# Mutating a minibinder against an HTH asnC-type domain-containing protein

The target is an HTH asnC-type domain-containing protein: MDKRDRTLLDLLQQDGRATNASLAQAIHMAEAPTWRRVRRLESLGAIRGYRAVVDPAALGYEVTAFVHVRFDSHDPALQQAFEAGVQEIPQVLWCHNVSGATDFLLCVVARNLREYGELISARIRALRGVTSIESSFSLKAVKENGAVPAA

The starting binder is: SLTTQEFVARLRPQLPDFNEDQLKIAVSYLQQLLAHVKREGAPPEDIEAVERLLREAQRYLAEVQAQ

A model of the two together, with the target as the first chain:
Amino acid sequence: MDKRDRTLLDLLQQDGRATNASLAQAIHMAEAPTWRRVRRLESLGAIRGYRAVVDPAALGYEVTAFVHVRFDSHDPALQQAFEAGVQEIPQVLWCHNVSGATDFLLCVVARNLREYGELISARIRALRGVTSIESSFSLKAVKENGAVPAA
Amino acid sequence: SLTTQEFVARLRPQLPDFNEDQLKIAVSYLQQLLAHVKREGAPPEDIEAVERLLREAQRYLAEVQAQ
């Protein structure tokens, strides 16, 4: 990973629709070798994909919560079942197995508190092994997932 | 997106129909919102609106738990 590759990653994280011509100009290279660098970064998995960043409110999601889930048991089968169940819940935008007092941290969106409560009861609490659920509601988004520093 | 007053106005009429789990969620949300608006120095009327709704939600929760 050289300096030009880092510049390409930084630019593409700022604007995933940047043209090959503009990228080539920014790294002081011809377009063909620039395109090959971007393709290499994609093939290596340094670029994992291109996605639109969507405002949940535009789709009617007015609740964002960070859900803390704890198990009483260290049974790996229960944790694997939880992980599999979480994958099937579209309203869970991400889930991490975390260190500390909680076992999993989820980001959940819902249209309102009624739907959030139904989701927690019907889908999250119903997952086998779950013994504690605590919700931390996002009341103000101060900064959301930005570009990974490339320098 | 919603102002504090708009959120309170939209939530209040839903509370009578909430089940116990939904009321626990609403109480938790309102407790966190109250702490937040106090820290941000929100207008007194916004703080009072959240406090009042929290007491209402707590009252409904206590009623459902007593059944």

All structures and effects on binding described here are computed, and it would take experiments to confirm them.

## 1. What does Y29R do in the binder's second helix?

Y29R is predicted to be harmful. In the starting design, the binder's Y29 lies against the target's L113, F137 and L139, a hydrophobic patch. With arginine there, the binder has no reliable placement on the target. A flexible, charged side chain is probably a poor substitute for an aromatic ring on this surface.

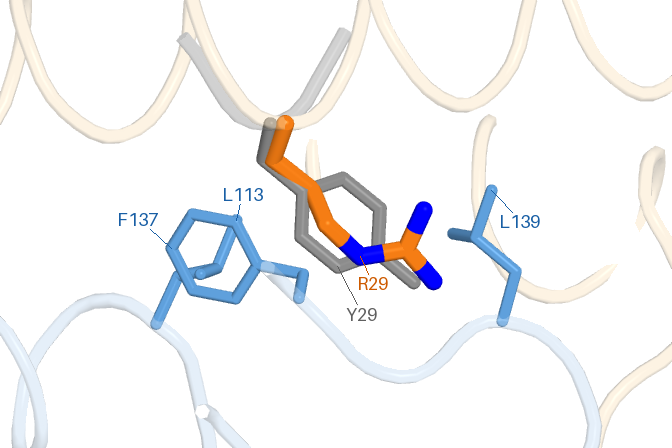
Y29R beside target L113, F137 and L139, with the old side chain in gray, the new one in orange and the target's residues in blue. These views use one predicted model apiece and draw its polar contacts as dashes; the text follows the consensus of the predictions, so the two can differ.

## 2. How does D21L affect the same helix?

D21L is predicted to be harmless, ranking about level with the starting design, which remains the current lead. The binder's D21 forms a hydrogen bond with target S121, whereas leucine simply rests against it. Elsewhere, target K140 gains a contact with binder H36 and a salt bridge with binder E40, but these bring no clear net benefit.

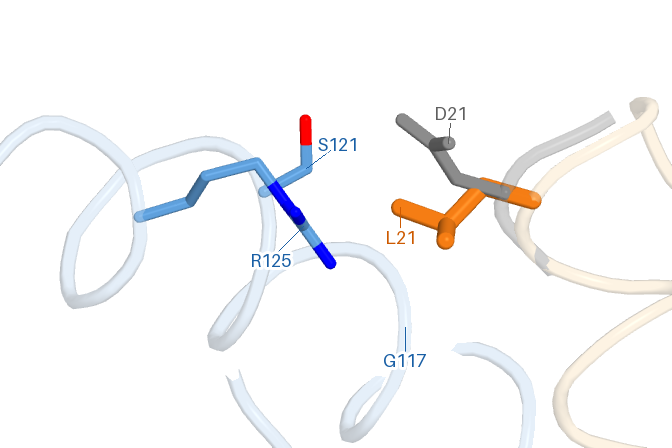
D21L with target G117, S121 and R125.

## 3. What happens with Y29N?

Y29N ranks far worse than the current lead, and no dependable complex is predicted. Asparagine is short and polar, so it likely cannot cover target L113, F137 and L139 as the tyrosine ring does.

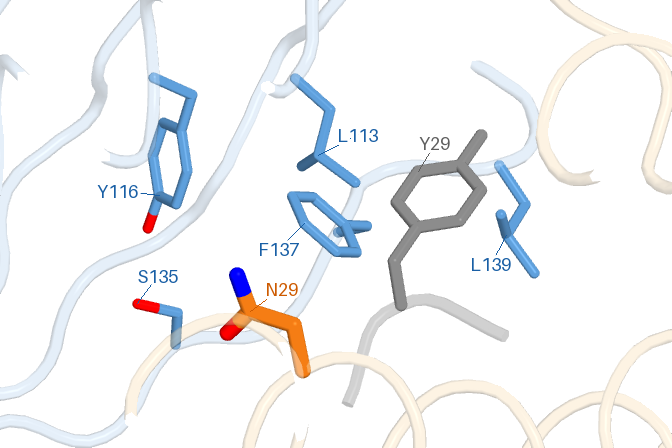
Y29N among target L113, Y116, S135, F137 and L139.

## 4. What is the effect of A26K?

With A26K, the modelled interface deteriorates. The binder's A26, in helix 2, only grazes target L113, and the lysine variant has no well-defined binding position. A long, charged side chain may be hard to fit beside that leucine. A residue with little contact is not necessarily free to change.

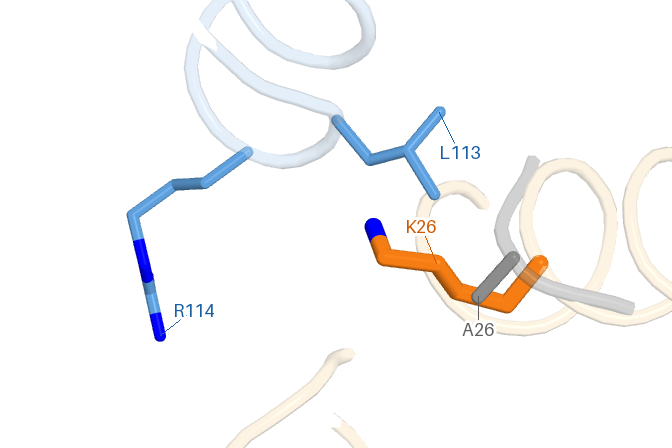
A26K near target L113 and R114.

## 5. How does I25M/L33F compare with the current lead?

I25M/L33F ranks worse. In binder helix 2, I25 sits against target Y116 and L33 just reaches target L139. Both replacements are hydrophobic, yet the binder's placement becomes uncertain. Shape may matter as well as hydrophobicity, though this step cannot show which mutation is responsible.

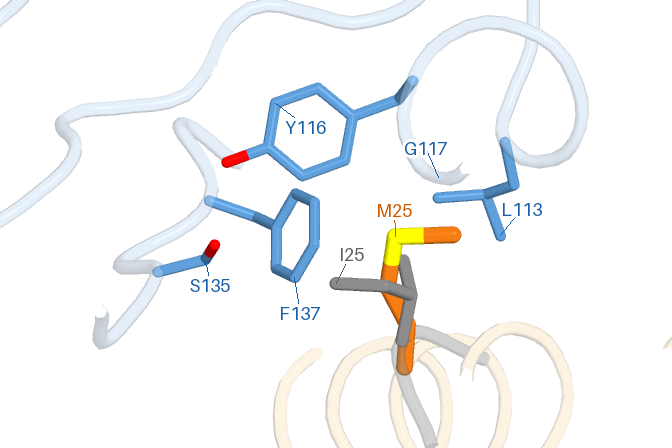
I25M with target L113, Y116, G117, S135 and F137.

## 6. What follows from S28A/Y29S?

S28A/Y29S is predicted to be very harmful, leaving no convincing arrangement of the two proteins. The binder's S28, also in helix 2, only brushes target S135 and F137, while Y29 covers the hydrophobic patch. Given steps 1 and 3, losing the ring is the likelier cause, but S28A is not tested alone.

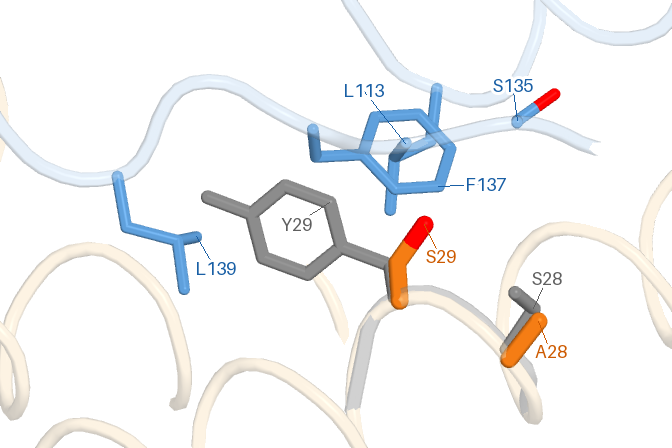
S28A/Y29S overlaid on the earlier design's pose, with target L113, S135, F137 and L139.

## 7. How does Y29H/L33E fare?

Y29H/L33E ranks far worse, and the binder cannot be placed with confidence. Histidine keeps a ring at position 29, but a smaller and more polar one. Glutamate puts a charge where binder L33 lightly meets target L139. Either mutation could spoil the match to this nonpolar surface.

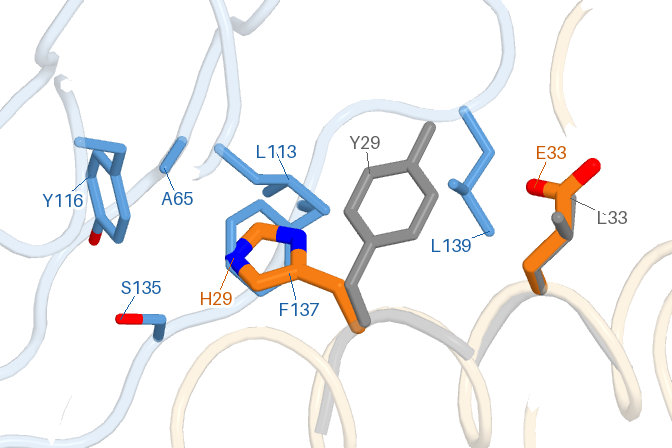
Y29H/L33E overlaid on the earlier design's pose, with target residues including L113, F137 and L139.

## 8. What does L11I/I25L do across two helices?

The modelled interface deteriorates with L11I/I25L. In the current lead, L11 in helix 1 contacts target L113, and I25 in helix 2 contacts target Y116. The variant has no trustworthy binding geometry. Leucine and isoleucine differ only in branching, which suggests a problem of fit or of helix stability, but the two mutations cannot be separated here.

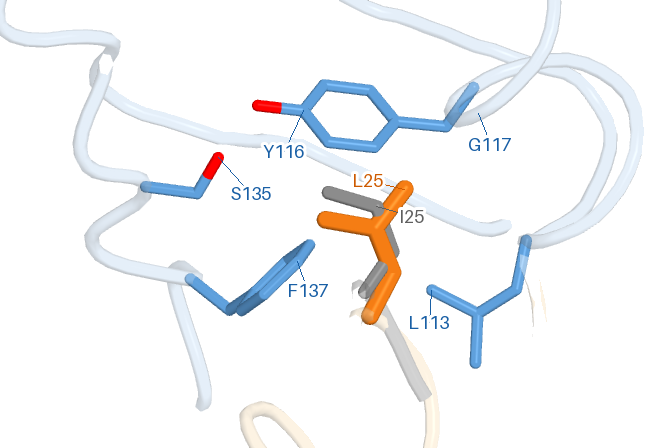
I25L with target L113, Y116, G117, S135 and F137.

## 9. What comes of Q32H?

Q32H is predicted to be harmful. From helix 2, the binder's Q32 hydrogen-bonds to the target backbone at S135 and F137, whereas the histidine variant gives no settled complex. Histidine can form hydrogen bonds too, but its rigid ring probably cannot reproduce the reach and orientation of the glutamine amide.

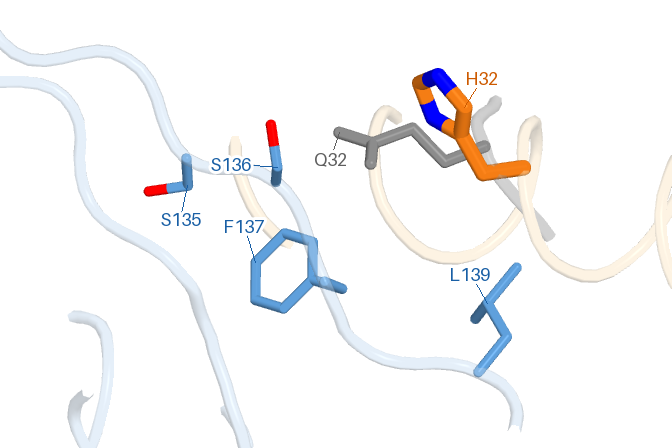
Q32H beside target S135, S136, F137 and L139.

## 10. Where does L11I/Y29N rank?

L11I/Y29N ranks far worse than the starting design, which is still the current lead. Both original residues touch target L113, and with them replaced the binding position is unclear. Y29N alone causes a large drop in step 3, so this result says little about L11I.

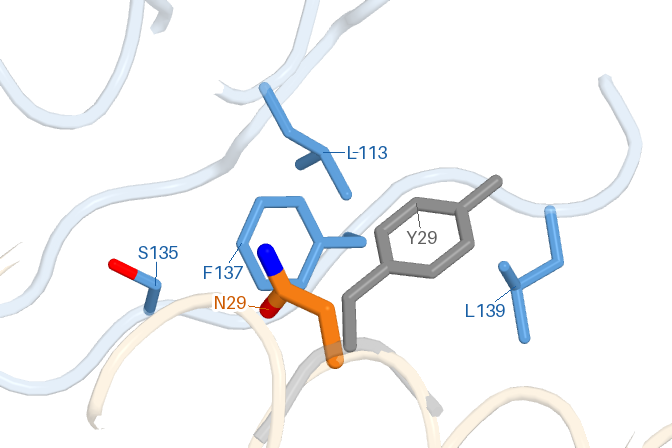
Y29N overlaid on the earlier design's pose, with target L113, S135, F137 and L139.

## 11. What is the result of F7R/Q22L?

F7R/Q22L ranks far better and becomes the current lead. In helix 1, F7 leans on target L113, while the new R7 hydrogen-bonds to the backbone of target L139. In helix 2, Q22 gives up its hydrogen bond to the backbone of target R114, and L22 instead nestles against target R114 and G117. Glycine has no side chain, so it may leave room that leucine fills well.

Other contacts appear too: binder L2 meets target E62, binder I25 reaches target L113, and binder E40 forms a salt bridge with target K140. This step alone cannot divide the credit between the mutations.

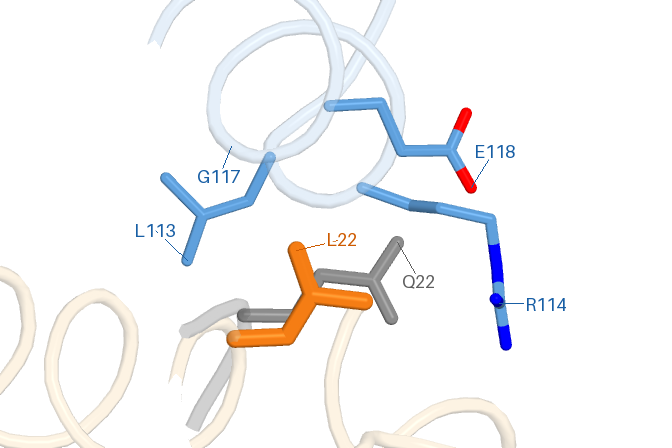
Q22L with target L113, R114, G117 and E118.

## 12. How does the design respond to L2R/R7W?

L2R/R7W is predicted to be very harmful. In the binder's N-terminal loop, R2 turns the contact between L2 and target E62 into a salt bridge. However, W7 loses the hydrogen bond to the backbone of target L139 and only skims target E62 and L113. Binder I25, L33 and E40 also lose their respective contacts with target L113, L139 and K140. The bulky tryptophan may shift the binder, although R2 could contribute.

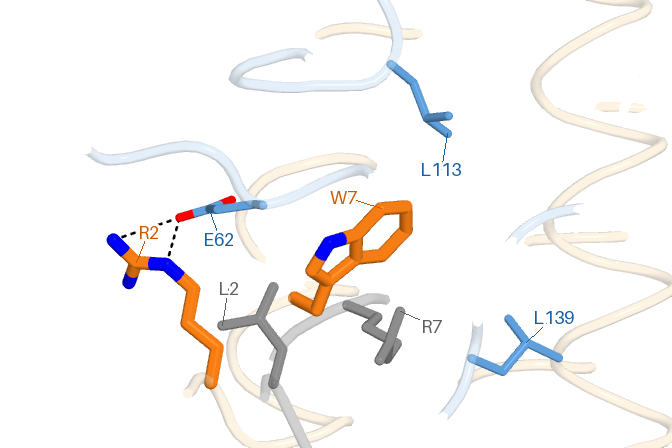
L2R/R7W near target E62, L113 and L139.

## 13. What happens when L22Q restores the original glutamine?

L22Q ranks worse, so L22 stays. The binder's Q22 regains its hydrogen bond to the backbone of target R114, and binder D17 forms a salt bridge with that arginine. Meanwhile, binder L2 and E40 lose touch with target E62 and K140, respectively. This reversal isolates position 22: with R7 present, the predictions prefer leucine, probably because nonpolar packing is worth more here than the hydrogen bond.

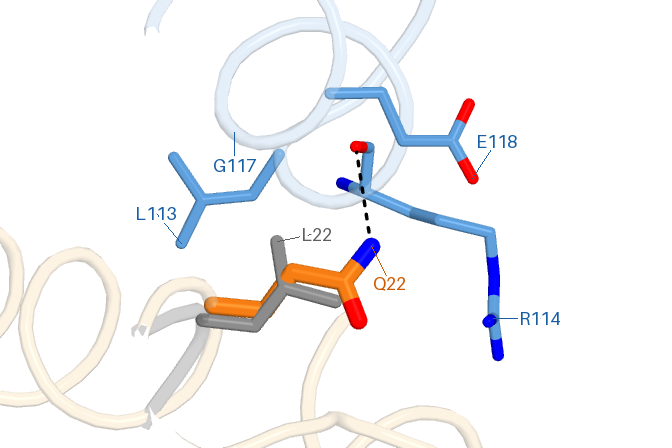
L22Q with target L113, R114, G117 and E118.

## 14. What does Y29D/Q32F do to the interface?

The modelled interface deteriorates sharply with Y29D/Q32F, and no credible complex emerges. Aspartate brings a charge to where the binder's Y29 covers target L113 and F137. The phenylalanine side chain cannot hydrogen-bond to the target backbone at S135 and F137 as Q32 does. Each position seems to receive chemistry unsuited to its partners.

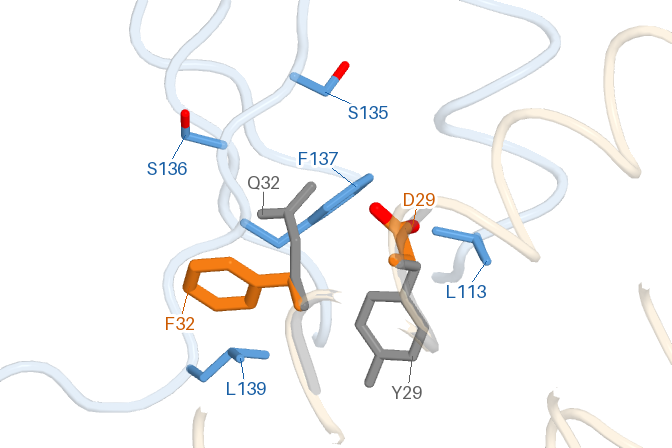
Y29D/Q32F overlaid on the earlier design's pose, with target L113, S135, S136, F137 and L139.

## 15. What is the effect of F18D, in the loop after helix 1?

F18D is predicted to be harmful. The binder's F18 lies against target R114, and although aspartate could in principle pair with arginine, D18 makes no lasting contact with the target. Binder Q14 gains contact with target N112 and a hydrogen bond to the R114 backbone, but binder L22 leaves target G117 and binder E40 loses its salt bridge to target K140. The ring probably offers R114 a broad surface that a short acid cannot replace.

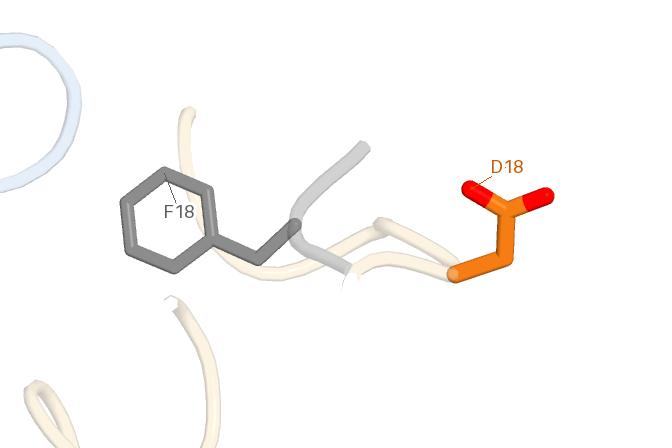
F18D with the old binder overlaid on the new pose and no target residue near enough to draw.

## 16. How does I25L/H36F fare in helix 2?

The modelled interface improves with I25L/H36F, and both mutations join the current lead. Like I25, the binder's L25 touches target L113 and Y116, but it exchanges target G117 for F137. The binder's F36 keeps the histidine's contact with target L139 and adds target K140, whose long carbon chain can suit a nonpolar ring.

I25L also appears in step 8, where the design ranks worse. Its partner and background both differ there, so neither step reveals its effect alone.

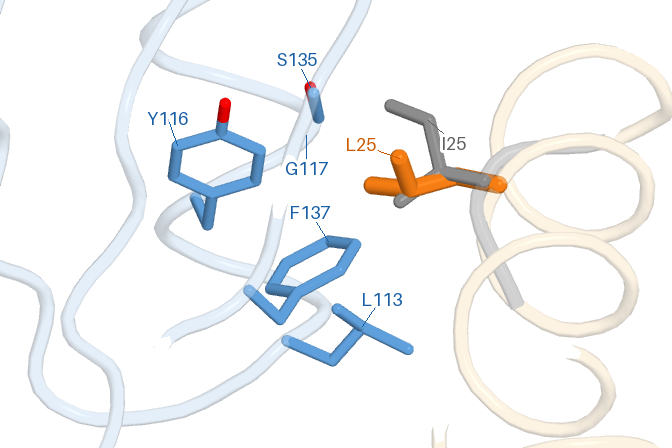
I25L among target L113, Y116, G117, S135 and F137.

## 17. What follows from R7K/Q32L?

R7K/Q32L ranks far worse, leaving the binder's position in doubt. In the current lead, R7 rests on target L139 and hydrogen-bonds to its backbone, while Q32 bonds to the target backbone at S135 and F137. Lysine keeps the charge but lacks arginine's flat hydrogen-bonding group, and leucine's side chain forms no hydrogen bonds. Disrupting either backbone interaction could explain the drop.

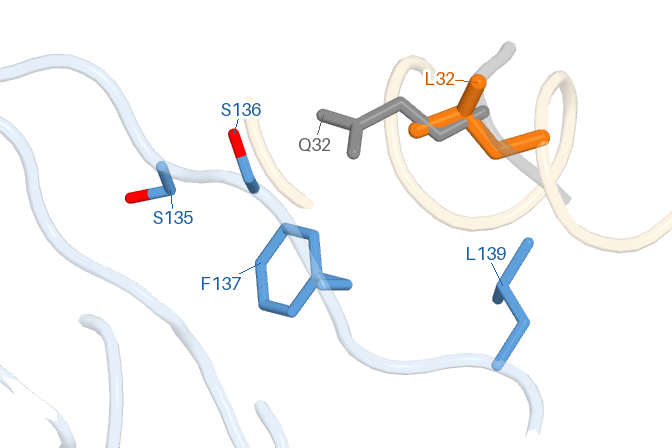
Q32L beside target S135, S136, F137 and L139.

## 18. What does Q14E do in helix 1?

Q14E is predicted to be helpful and is carried forward. The binder's Q14 makes only glancing contact with target N112 and R114, whereas E14 forms a salt bridge with R114. Glutamate is nearly the same size as glutamine, so the gain likely comes from adding a complementary charge, here with binder F18 still in place.

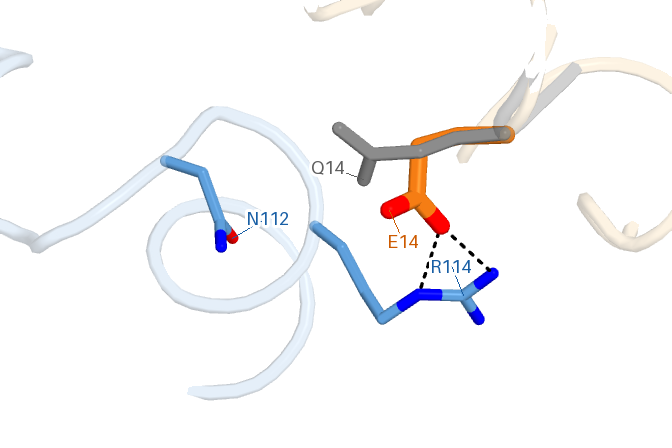
Q14E near target N112 and R114.

## What this target wants from a binder

The best design overall carries F7R/Q14E/Q22L/I25L/H36F. It ranks far better than the start, and its interface is predicted with confidence.

Its sequence is: SLTTQERVARLRPELPDFNEDLLKLAVSYLQQLLAFVKREGAPPEDIEAVERLLREAQRYLAEVQAQ

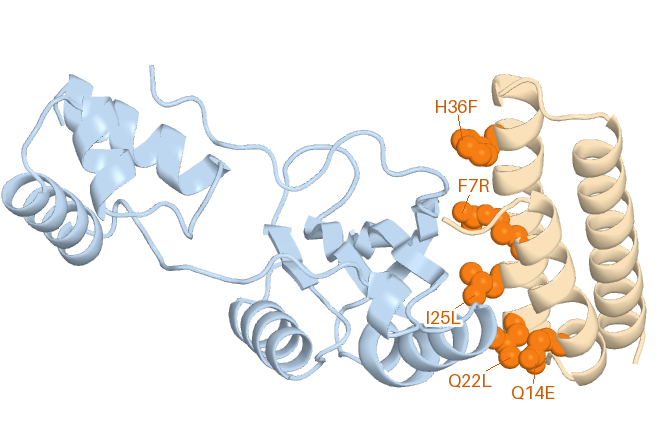
The whole final complex, with the target in pale blue, the binder in pale orange and the side chains that differ from the start as orange spheres.

The predictions favor a hydrophobic binder face over target L113, Y116, F137 and L139. The binder's Y29 is central, since every variant that replaces it ranks worse or far worse, although only polar or charged replacements are tested. Binder L11, L25, L33 and F36 extend this face, and leucine is preferred to glutamine at position 22, against target R114 and G117.

They also favor side chains that can hydrogen-bond to the target backbone: glutamine at binder position 32 for S135 and F137, and arginine at position 7 for L139, though position 7 is only ever changed alongside another. Around this core, binder E14 pairs with target R114 while binder F18 supplies an aromatic contact to the same residue. Binder R10 and E40 form salt bridges with target E62 and K140, respectively, but neither is tested by mutation.

The predictions argue against small polar or charged residues at binder position 29, lysine at 26, aspartate at 18 and the loss of glutamine at 32. Added charge appears most useful where it reaches a partner while leaving the hydrophobic contacts and backbone hydrogen bonds intact.